# Mutating a minibinder against the phage gp6-like head-tail connector protein

The target is the phage gp6-like head-tail connector protein: MPIVDLETVKKHLRVFHDDEDAEIGLYRDAAESIVTQHLDREVVAVGETPTVTDGIAATPAIVSAILLVTGDLYEVREPDPKATGDAVLPRAVRMLLAPWRVWRTVADDYVAPLP

The starting minibinder: DEDDEDYDEELEEELEPLESVIKILKEEGQSDALRELKEQAKIAAKNFPGYKRFYEQIIKIVEKFL

The two are predicted to dock like this:
Amino acid sequence: MPIVDLETVKKHLRVFHDDEDAEIGLYRDAAESIVTQHLDREVVAVGETPTVTDGIAATPAIVSAILLVTGDLYEVREPDPKATGDAVLPRAVRMLLAPWRVWRTVADDYVAPLP
Amino acid sequence: DEDDEDYDEELEEELEPLESVIKILKEEGQSDALRELKEQAKIAAKNFPGYKRFYEQIIKIVEKFL
């Protein structure tokens, strides 16, 4: 289930045609997986209800992070040989996501450290 | 310079795509989401002191579009 609509992604990428929808969708799906894994919690689309205690509906910061990562993947869709770990989150994205990340060094019910 | 390492030229370059994202949210009529991001960034700046400068820049960017 997509967290971010393909149309929103395309607007971010400034793509106004449909010729790359399948590829852009794959980049979006990868970005969502990367962000969700980083947060270490269930993330559901805006307006949906999480199915677990430490789940979260996408916040504007989470949506922004997904778009940023999608943009990075789209820009290097033909990867440079020098690029390694191109799924690695940029520092700005990691900093953007930090308030919602679950740090599982304690209990499984650890809530994201948003005040 | 731990605080400066967390806010340097590389990070500033990454803010430009973030500003583009915020602009898209504004263009989609999501001003409430931008206000939420701003308020959450204020809280994050207090709770994550090493990221304070970063979140302050996010607030400034969001305010440009509110």

Nothing here is measured at the bench; every structure and every effect on binding is a computed prediction.

## Glu28 to Met, Ala33 to Asp

With these two mutations, the candidate is predicted to bind less well than the starting design, which stays the baseline. Binder Glu28 makes a hydrogen bond to target Thr8 and a salt bridge to Lys11, whereas uncharged Met only rests against Thr8. Losing that pairing plausibly hurts, though Asp33 also puts a charge against the target's nonpolar Pro60.

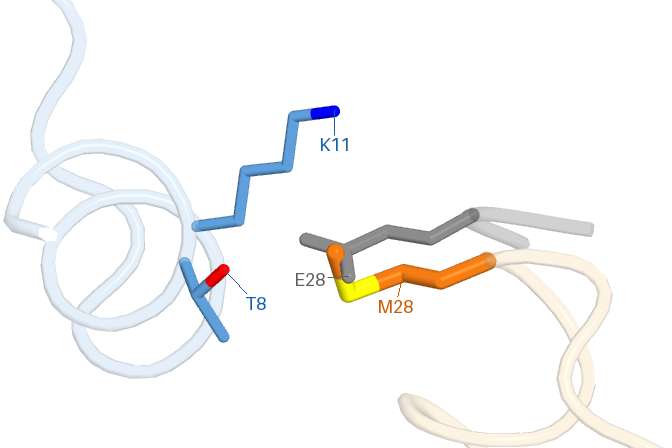
Glu28 to Met beside target Thr8 and Lys11, with the old side chain gray, the new one orange and target residues blue. Here and below, any dashes link polar atoms that lie close in one sampled model; some don't hold up in repeat predictions, and the text doesn't count them.

## Glu5 to Ile, Leu37 to Phe, Gln40 to Asn

The bottom line on this trio is improved predicted binding, and it becomes the baseline. Binder Leu37 touches only target Ala61, but the broader Phe ring also reaches Pro60 and Leu96. That nonpolar coverage may explain the gain, although it is not tested alone. Asn40 keeps the contact with target Trp100, and Ile5 has no lasting partner.

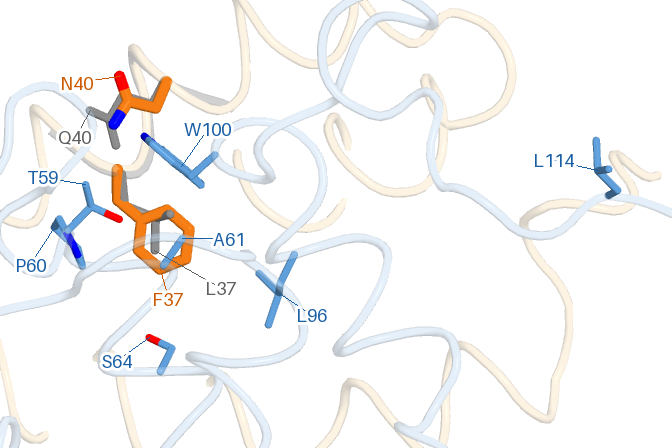
Leu37 to Phe and Gln40 to Asn near target Pro60, Ala61, Leu96 and Trp100.

## Ala33 to Asn, Phe37 to Met

This candidate behaves in the model as the baseline's equal and is not kept. Binder Asn33 stays against target Pro60, as does Met37, which gives up Ala61 and Leu96. The contacts do not explain why that loss is tolerated.

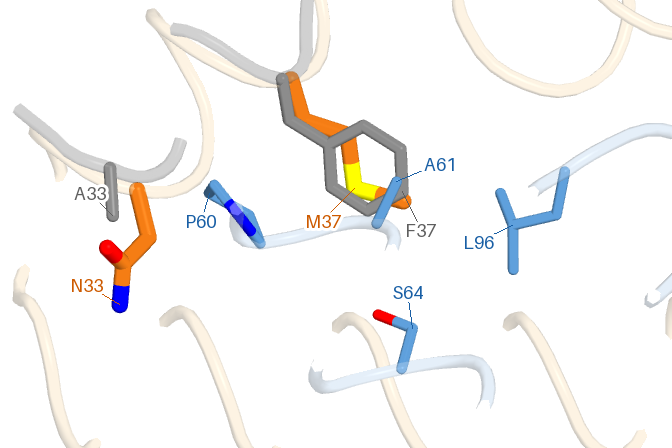
Phe37 to Met and Ala33 to Asn near target Pro60, Ala61 and Leu96.

## Glu28 to Arg, Phe37 to Met

With this pair included, the binder is expected to track the baseline closely, so neither mutation carries forward. Arg28 keeps a hydrogen bond to target Thr8 and trades the salt bridge with Lys11 for one with Asp5. Either charge can apparently find a partner here. Met37 again touches only target Pro60.

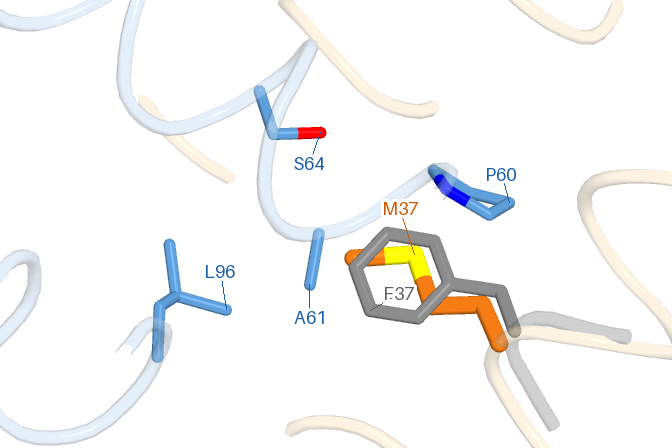
Phe37 to Met among target Pro60, Ala61, Ser64 and Leu96.

## Glu28 to Asn, Asn40 to Tyr

These mutations give a poorer predicted binder than the baseline. Asn28 forms hydrogen bonds to target Thr8 and Lys11 but cannot make a salt bridge, which suggests that charge matters here. Tyr40 still meets target Trp100, though its bulk could share the blame.

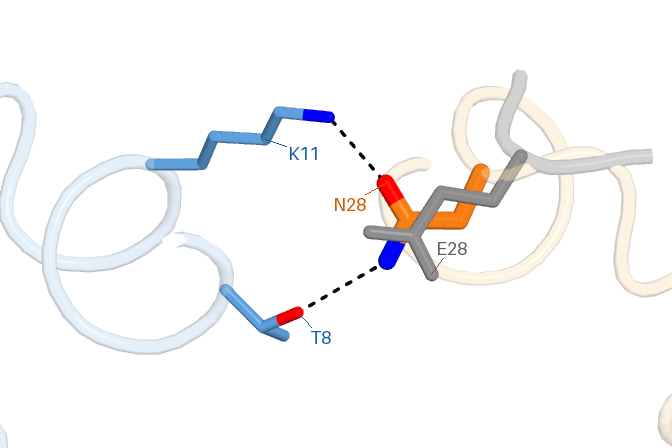
Glu28 to Asn beside target Thr8 and Lys11.

## Asp8 to Gln, Val21 to Gln, Glu36 to Ser

The verdict here is far poorer predicted binding, and the model cannot place the binder reliably. In the baseline, Asp8 pairs with target Arg91, Val21 nestles against target His12, Ser64 and Leu67, and Glu36 touches target Pro60. Removing a charge and pushing a longer, polar side chain into Val21's place could both be costly.

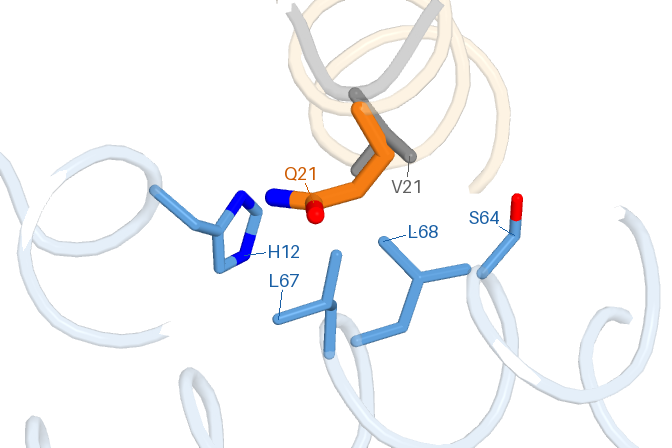
Val21 to Gln, overlaid on the baseline pose, with target His12, Ser64, Leu67 and Leu68.

## Pro17 to Gln, Glu36 to Ile

This candidate is modelled as equivalent to the baseline and is set aside. Binder Pro17 rests on target Leu68, which Gln only grazes. Ile36 meets target Pro60 just as Glu does, so that contact seems not to need a charge.

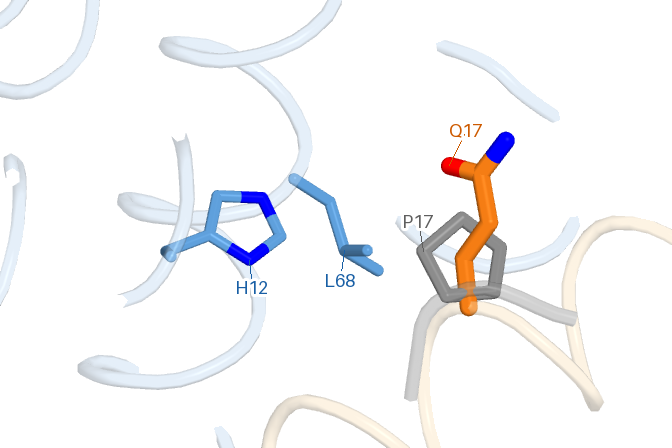
Pro17 to Gln near target His12 and Leu68.

## Phe37 to Val, Tyr55 to Trp

Carrying both mutations, the binder is expected to fall far short of the baseline, and its position on the target becomes uncertain. Val is probably too short to span Phe37's patch. Tyr55, on the binder's third helix, lies against target Met95 and Pro99 and hydrogen-bonds to the Met95 backbone, an arrangement that Trp, larger and lacking the hydroxyl, may not reproduce.

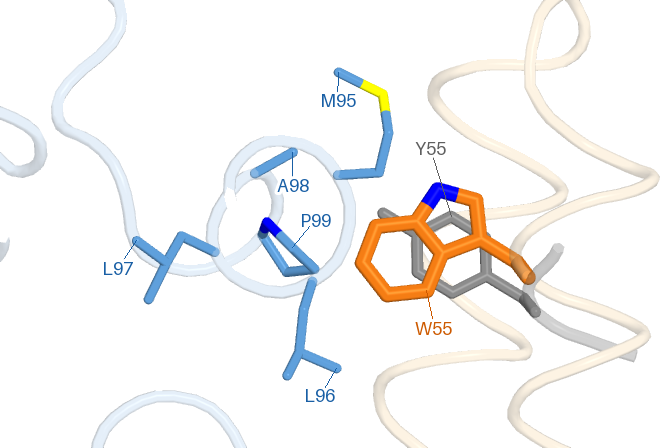
Tyr55 to Trp beside target Met95, Leu96 and Pro99.

## Leu11 to Arg, Glu28 to Arg, Tyr51 to Trp, Tyr55 to Leu

These four make a far poorer predicted binder, with no dependable bound structure. In the baseline, binder Leu11, Tyr51 and Tyr55 all touch target Met95, so changing them together probably disrupts a shared nonpolar cluster. Arg28, tolerated earlier, is a less likely culprit.

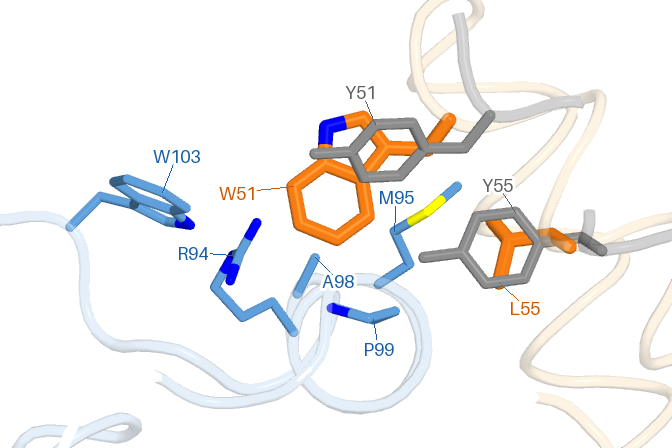
Tyr51 to Trp and Tyr55 to Leu, overlaid on the baseline pose, near target Met95, Ala98 and Pro99.

## Leu11 to Phe, Ile24 to Thr, Glu28 to Pro, Glu36 to Gln

The net result is poorer predicted binding. The binder's first helix loosens its hold: Phe11 loses Leu's contacts with target Arg91, Ala92 and Met95, Thr24 only brushes target Thr8 and His12, and Pro28 abandons target Thr8 and Lys11. Proline may also distort the helix. Gln36 stays on target Pro60.

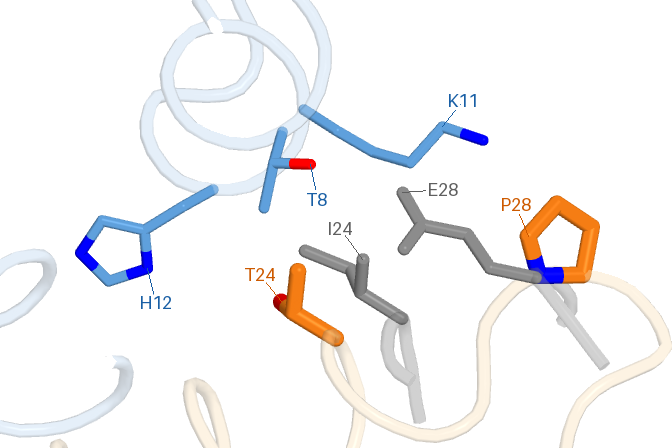
Ile24 to Thr and Glu28 to Pro near target Thr8, Lys11 and His12.

## Val21 to Arg, Glu36 to Lys, Ala44 to Arg, Phe54 to Trp

This candidate behaves as a severely compromised binder in the model, which finds no convincing way to dock it. In the baseline, Val21 sits against the target helix bearing Ser64 and Leu67, Ala44 against target Pro99, and Phe54 against target Ala92, Met95 and Leu96. All three grow and two gain a charge, so crowding is a reasonable guess.

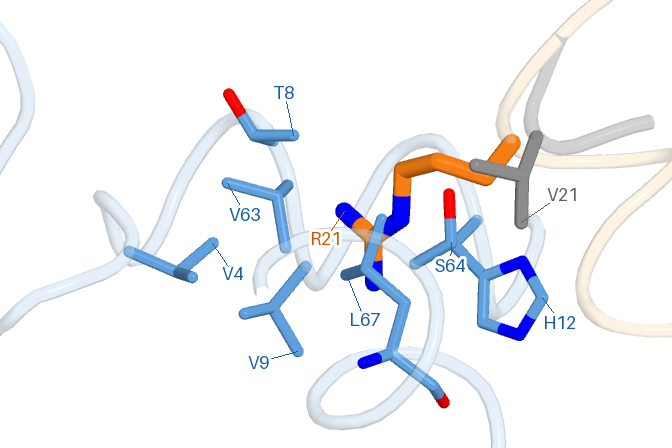
Val21 to Arg, overlaid on the baseline pose, with target His12, Val63, Ser64 and Leu67.

## Glu14 to Phe, Phe37 to Met, Phe48 to Arg, Tyr51 to Phe

With this set included, the binder is expected to underperform the baseline badly, and no trustworthy complex emerges. Phe cannot replace Glu14's hydrogen bonds to the backbone of target Arg91 and Ala92. Arg48 brings a charge where an aromatic ring covers target Ala98 and Pro99. Either could matter, but the four effects cannot be separated.

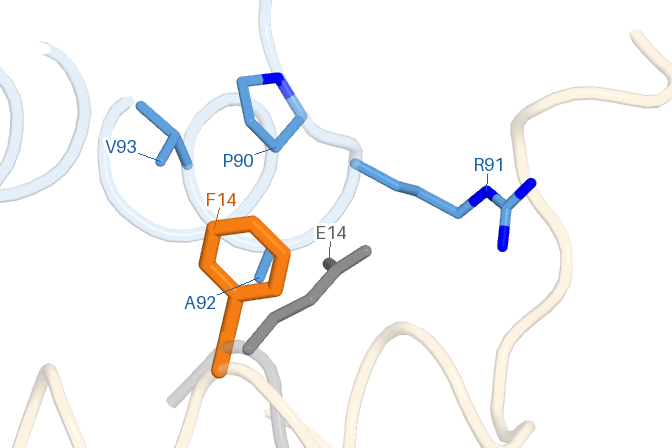
Glu14 to Phe beside target Pro90, Arg91 and Ala92.

## Pro17 to Lys, Ile24 to Leu

This pair gives a better predicted binder and becomes the baseline. Lys17 exchanges proline's contact with target Leu68 for a salt bridge to Asp72, and removing a proline may also steady the first helix. Leu24 keeps Ile's contacts with target Lys11 and His12. The gain comes even though binder Glu14 loses its hydrogen bonds to the target backbone and sits near the like charge of Asp72.

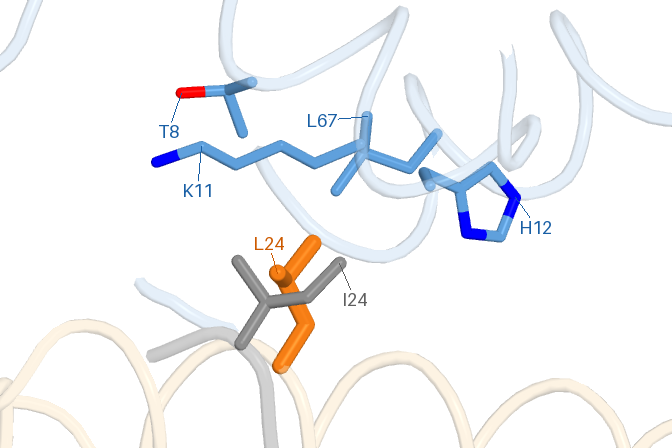
Ile24 to Leu among target Thr8, Lys11, His12 and Leu67.

## Val21 to Phe, Leu24 to Trp

The bottom line on these two is far poorer predicted binding. Phe21 loses target Leu68 and picks up Val63, while Trp24 shifts from target His12 toward Thr8. Both rings still make contact, so the size of the drop is not obvious from that alone; they may be too bulky for the helix to seat well.

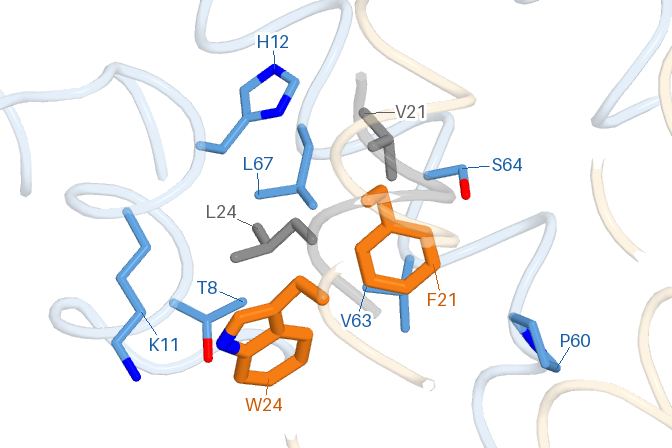
Val21 to Phe and Leu24 to Trp near target Thr8, Lys11, Val63, Ser64 and Leu67.

## Ile5 to Glu, Ala33 to Asp, Asn40 to Gln, Ile59 to Val

This candidate is computed to be a weaker binder, and the contacts offer little explanation. Gln40 keeps target Trp100, while binder positions 5 and 59 have no stable partner before or after. Asp33 settles against target Pro60, its second appearance in a losing candidate, though never on its own.

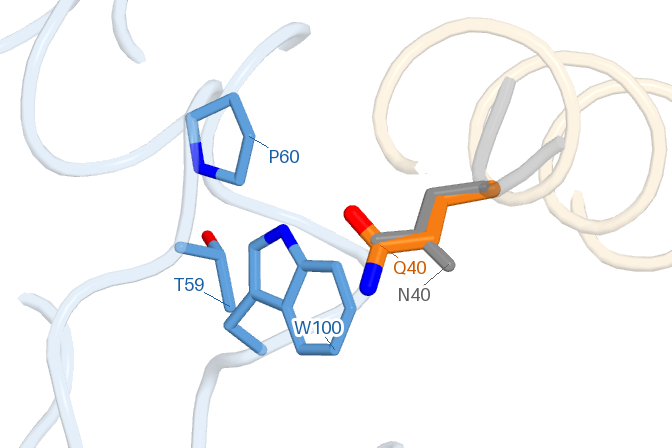
Asn40 to Gln near target Thr59, Pro60 and Trp100.

## Asp4 to Ser, Leu25 to Phe, Ala33 to Thr, Lys46 to Ile

With these four in place, the binder is expected to outbind the baseline, and all carry forward. Phe25 reaches target Val63, where Leu makes no lasting contact, and Thr33 rests on target Pro60, which Ala only skims. Ser4 and Ile46 stay off the interface, so the added packing is the likeliest explanation, though no mutation is isolated.

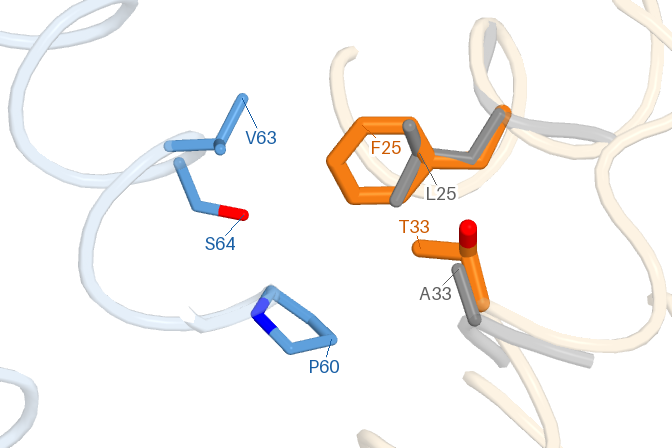
Leu25 to Phe and Ala33 to Thr beside target Pro60, Val63 and Ser64.

## Gln30 to Leu, Gln57 to Ser

These mutations leave predicted binding on par with the baseline and are not kept. Binder position 30 lies in a loop and position 57 in the third helix, and neither engages the target with either side chain.

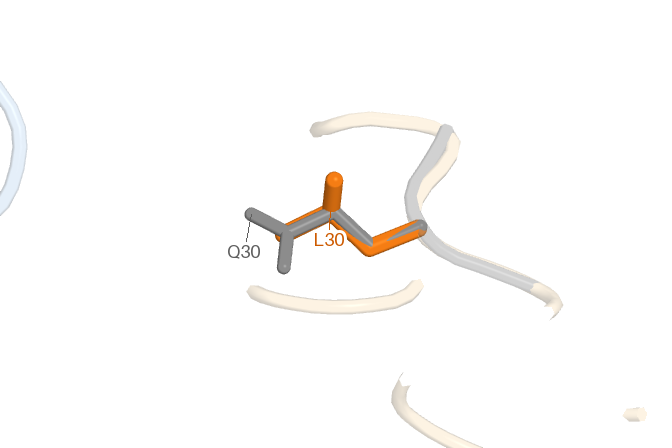
Gln30 to Leu, with no target residue close enough to draw.

## Phe25 to Ile, Thr33 to Ile, Phe37 to Leu, Tyr55 to Arg

The verdict on this set is far poorer predicted binding, without a reliable placement on the target. It removes the binder rings covering target Val63 and the patch of Pro60, Ala61, Ser64 and Leu96. It also puts a flexible, charged Arg where Tyr55 meets target Met95 and Pro99. Several footholds probably weaken at once.

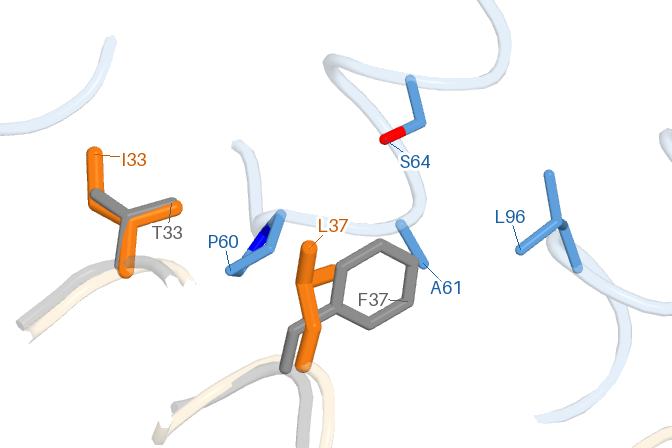
Phe37 to Leu and Thr33 to Ile, overlaid on the baseline pose, near target Pro60, Ala61, Ser64 and Leu96.

## Tyr7 to Ile, Ser20 to Gly

This candidate behaves in the model as an improved binder, and both mutations are kept. Neither position holds a target contact before or after, so the effect is presumably indirect. Binder Glu10 gains a salt bridge to target Arg91 and Leu11 gains contact with target Met95, while Glu14 and Leu18 lose target Pro90 and Leu96, respectively. The contacts do not show why these shifts occur.

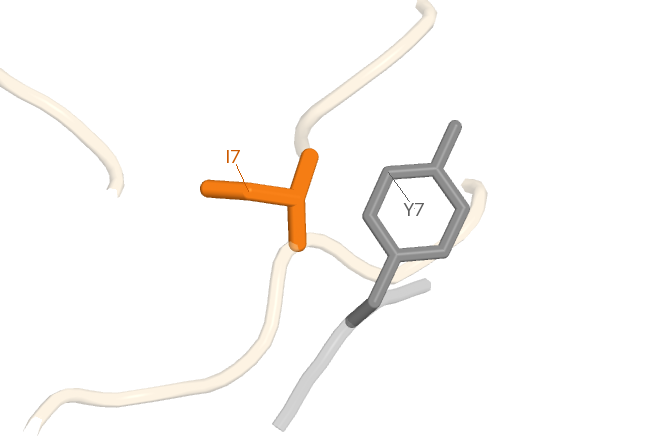
Tyr7 to Ile, with no target residue near enough to show.

## The final design

That last candidate is the best overall, with a confidently modelled interface and far better predicted binding than the start. It carries Asp4 to Ser, Glu5 to Ile, Tyr7 to Ile, Pro17 to Lys, Ser20 to Gly, Ile24 to Leu, Leu25 to Phe, Ala33 to Thr, Leu37 to Phe, Gln40 to Asn and Lys46 to Ile.

Its sequence: DEDSIDIDEELEEELEKLEGVIKLFKEEGQSDTLREFKENAKIAAINFPGYKRFYEQIIKIVEKFL

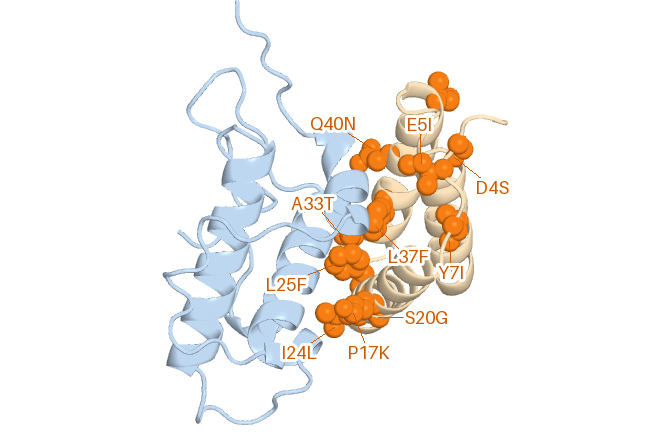
The final complex, with the target pale blue, the binder pale orange and side chains that differ from the start as orange spheres.

## What this target wants from a binder

The predictions favor a broad nonpolar interface flanked by complementary charges. Since the mutations always come in groups, each single-position preference is an inference.

On the binder's first helix, they favor a compact Val21 against target Ser64, Leu67 and Leu68, a medium aliphatic residue at 24 beside target His12, and Phe25 on target Val63. On the second, Thr33 and a large nonpolar residue at 37 cover target Pro60, with Phe reaching furthest and Met tolerated. Binder Leu11, Phe48, Tyr51, Phe54 and Tyr55 enclose the target stretch from Ala92 to Pro99, where Tyr55 adds hydrogen bonds to the backbone.

Around this core, the favored design offers acidic residues at 8 and 10 to target Arg91, Lys17 to target Asp72, and Glu28 to target Lys11, though Arg28 can pair with target Asp5 instead.

The predictions argue against larger or polar residues at binder position 21 and against replacing Tyr55, since every candidate doing either fares far worse. Uncharged residues at 28 and Asp at 33 also appear only in weaker predicted binders.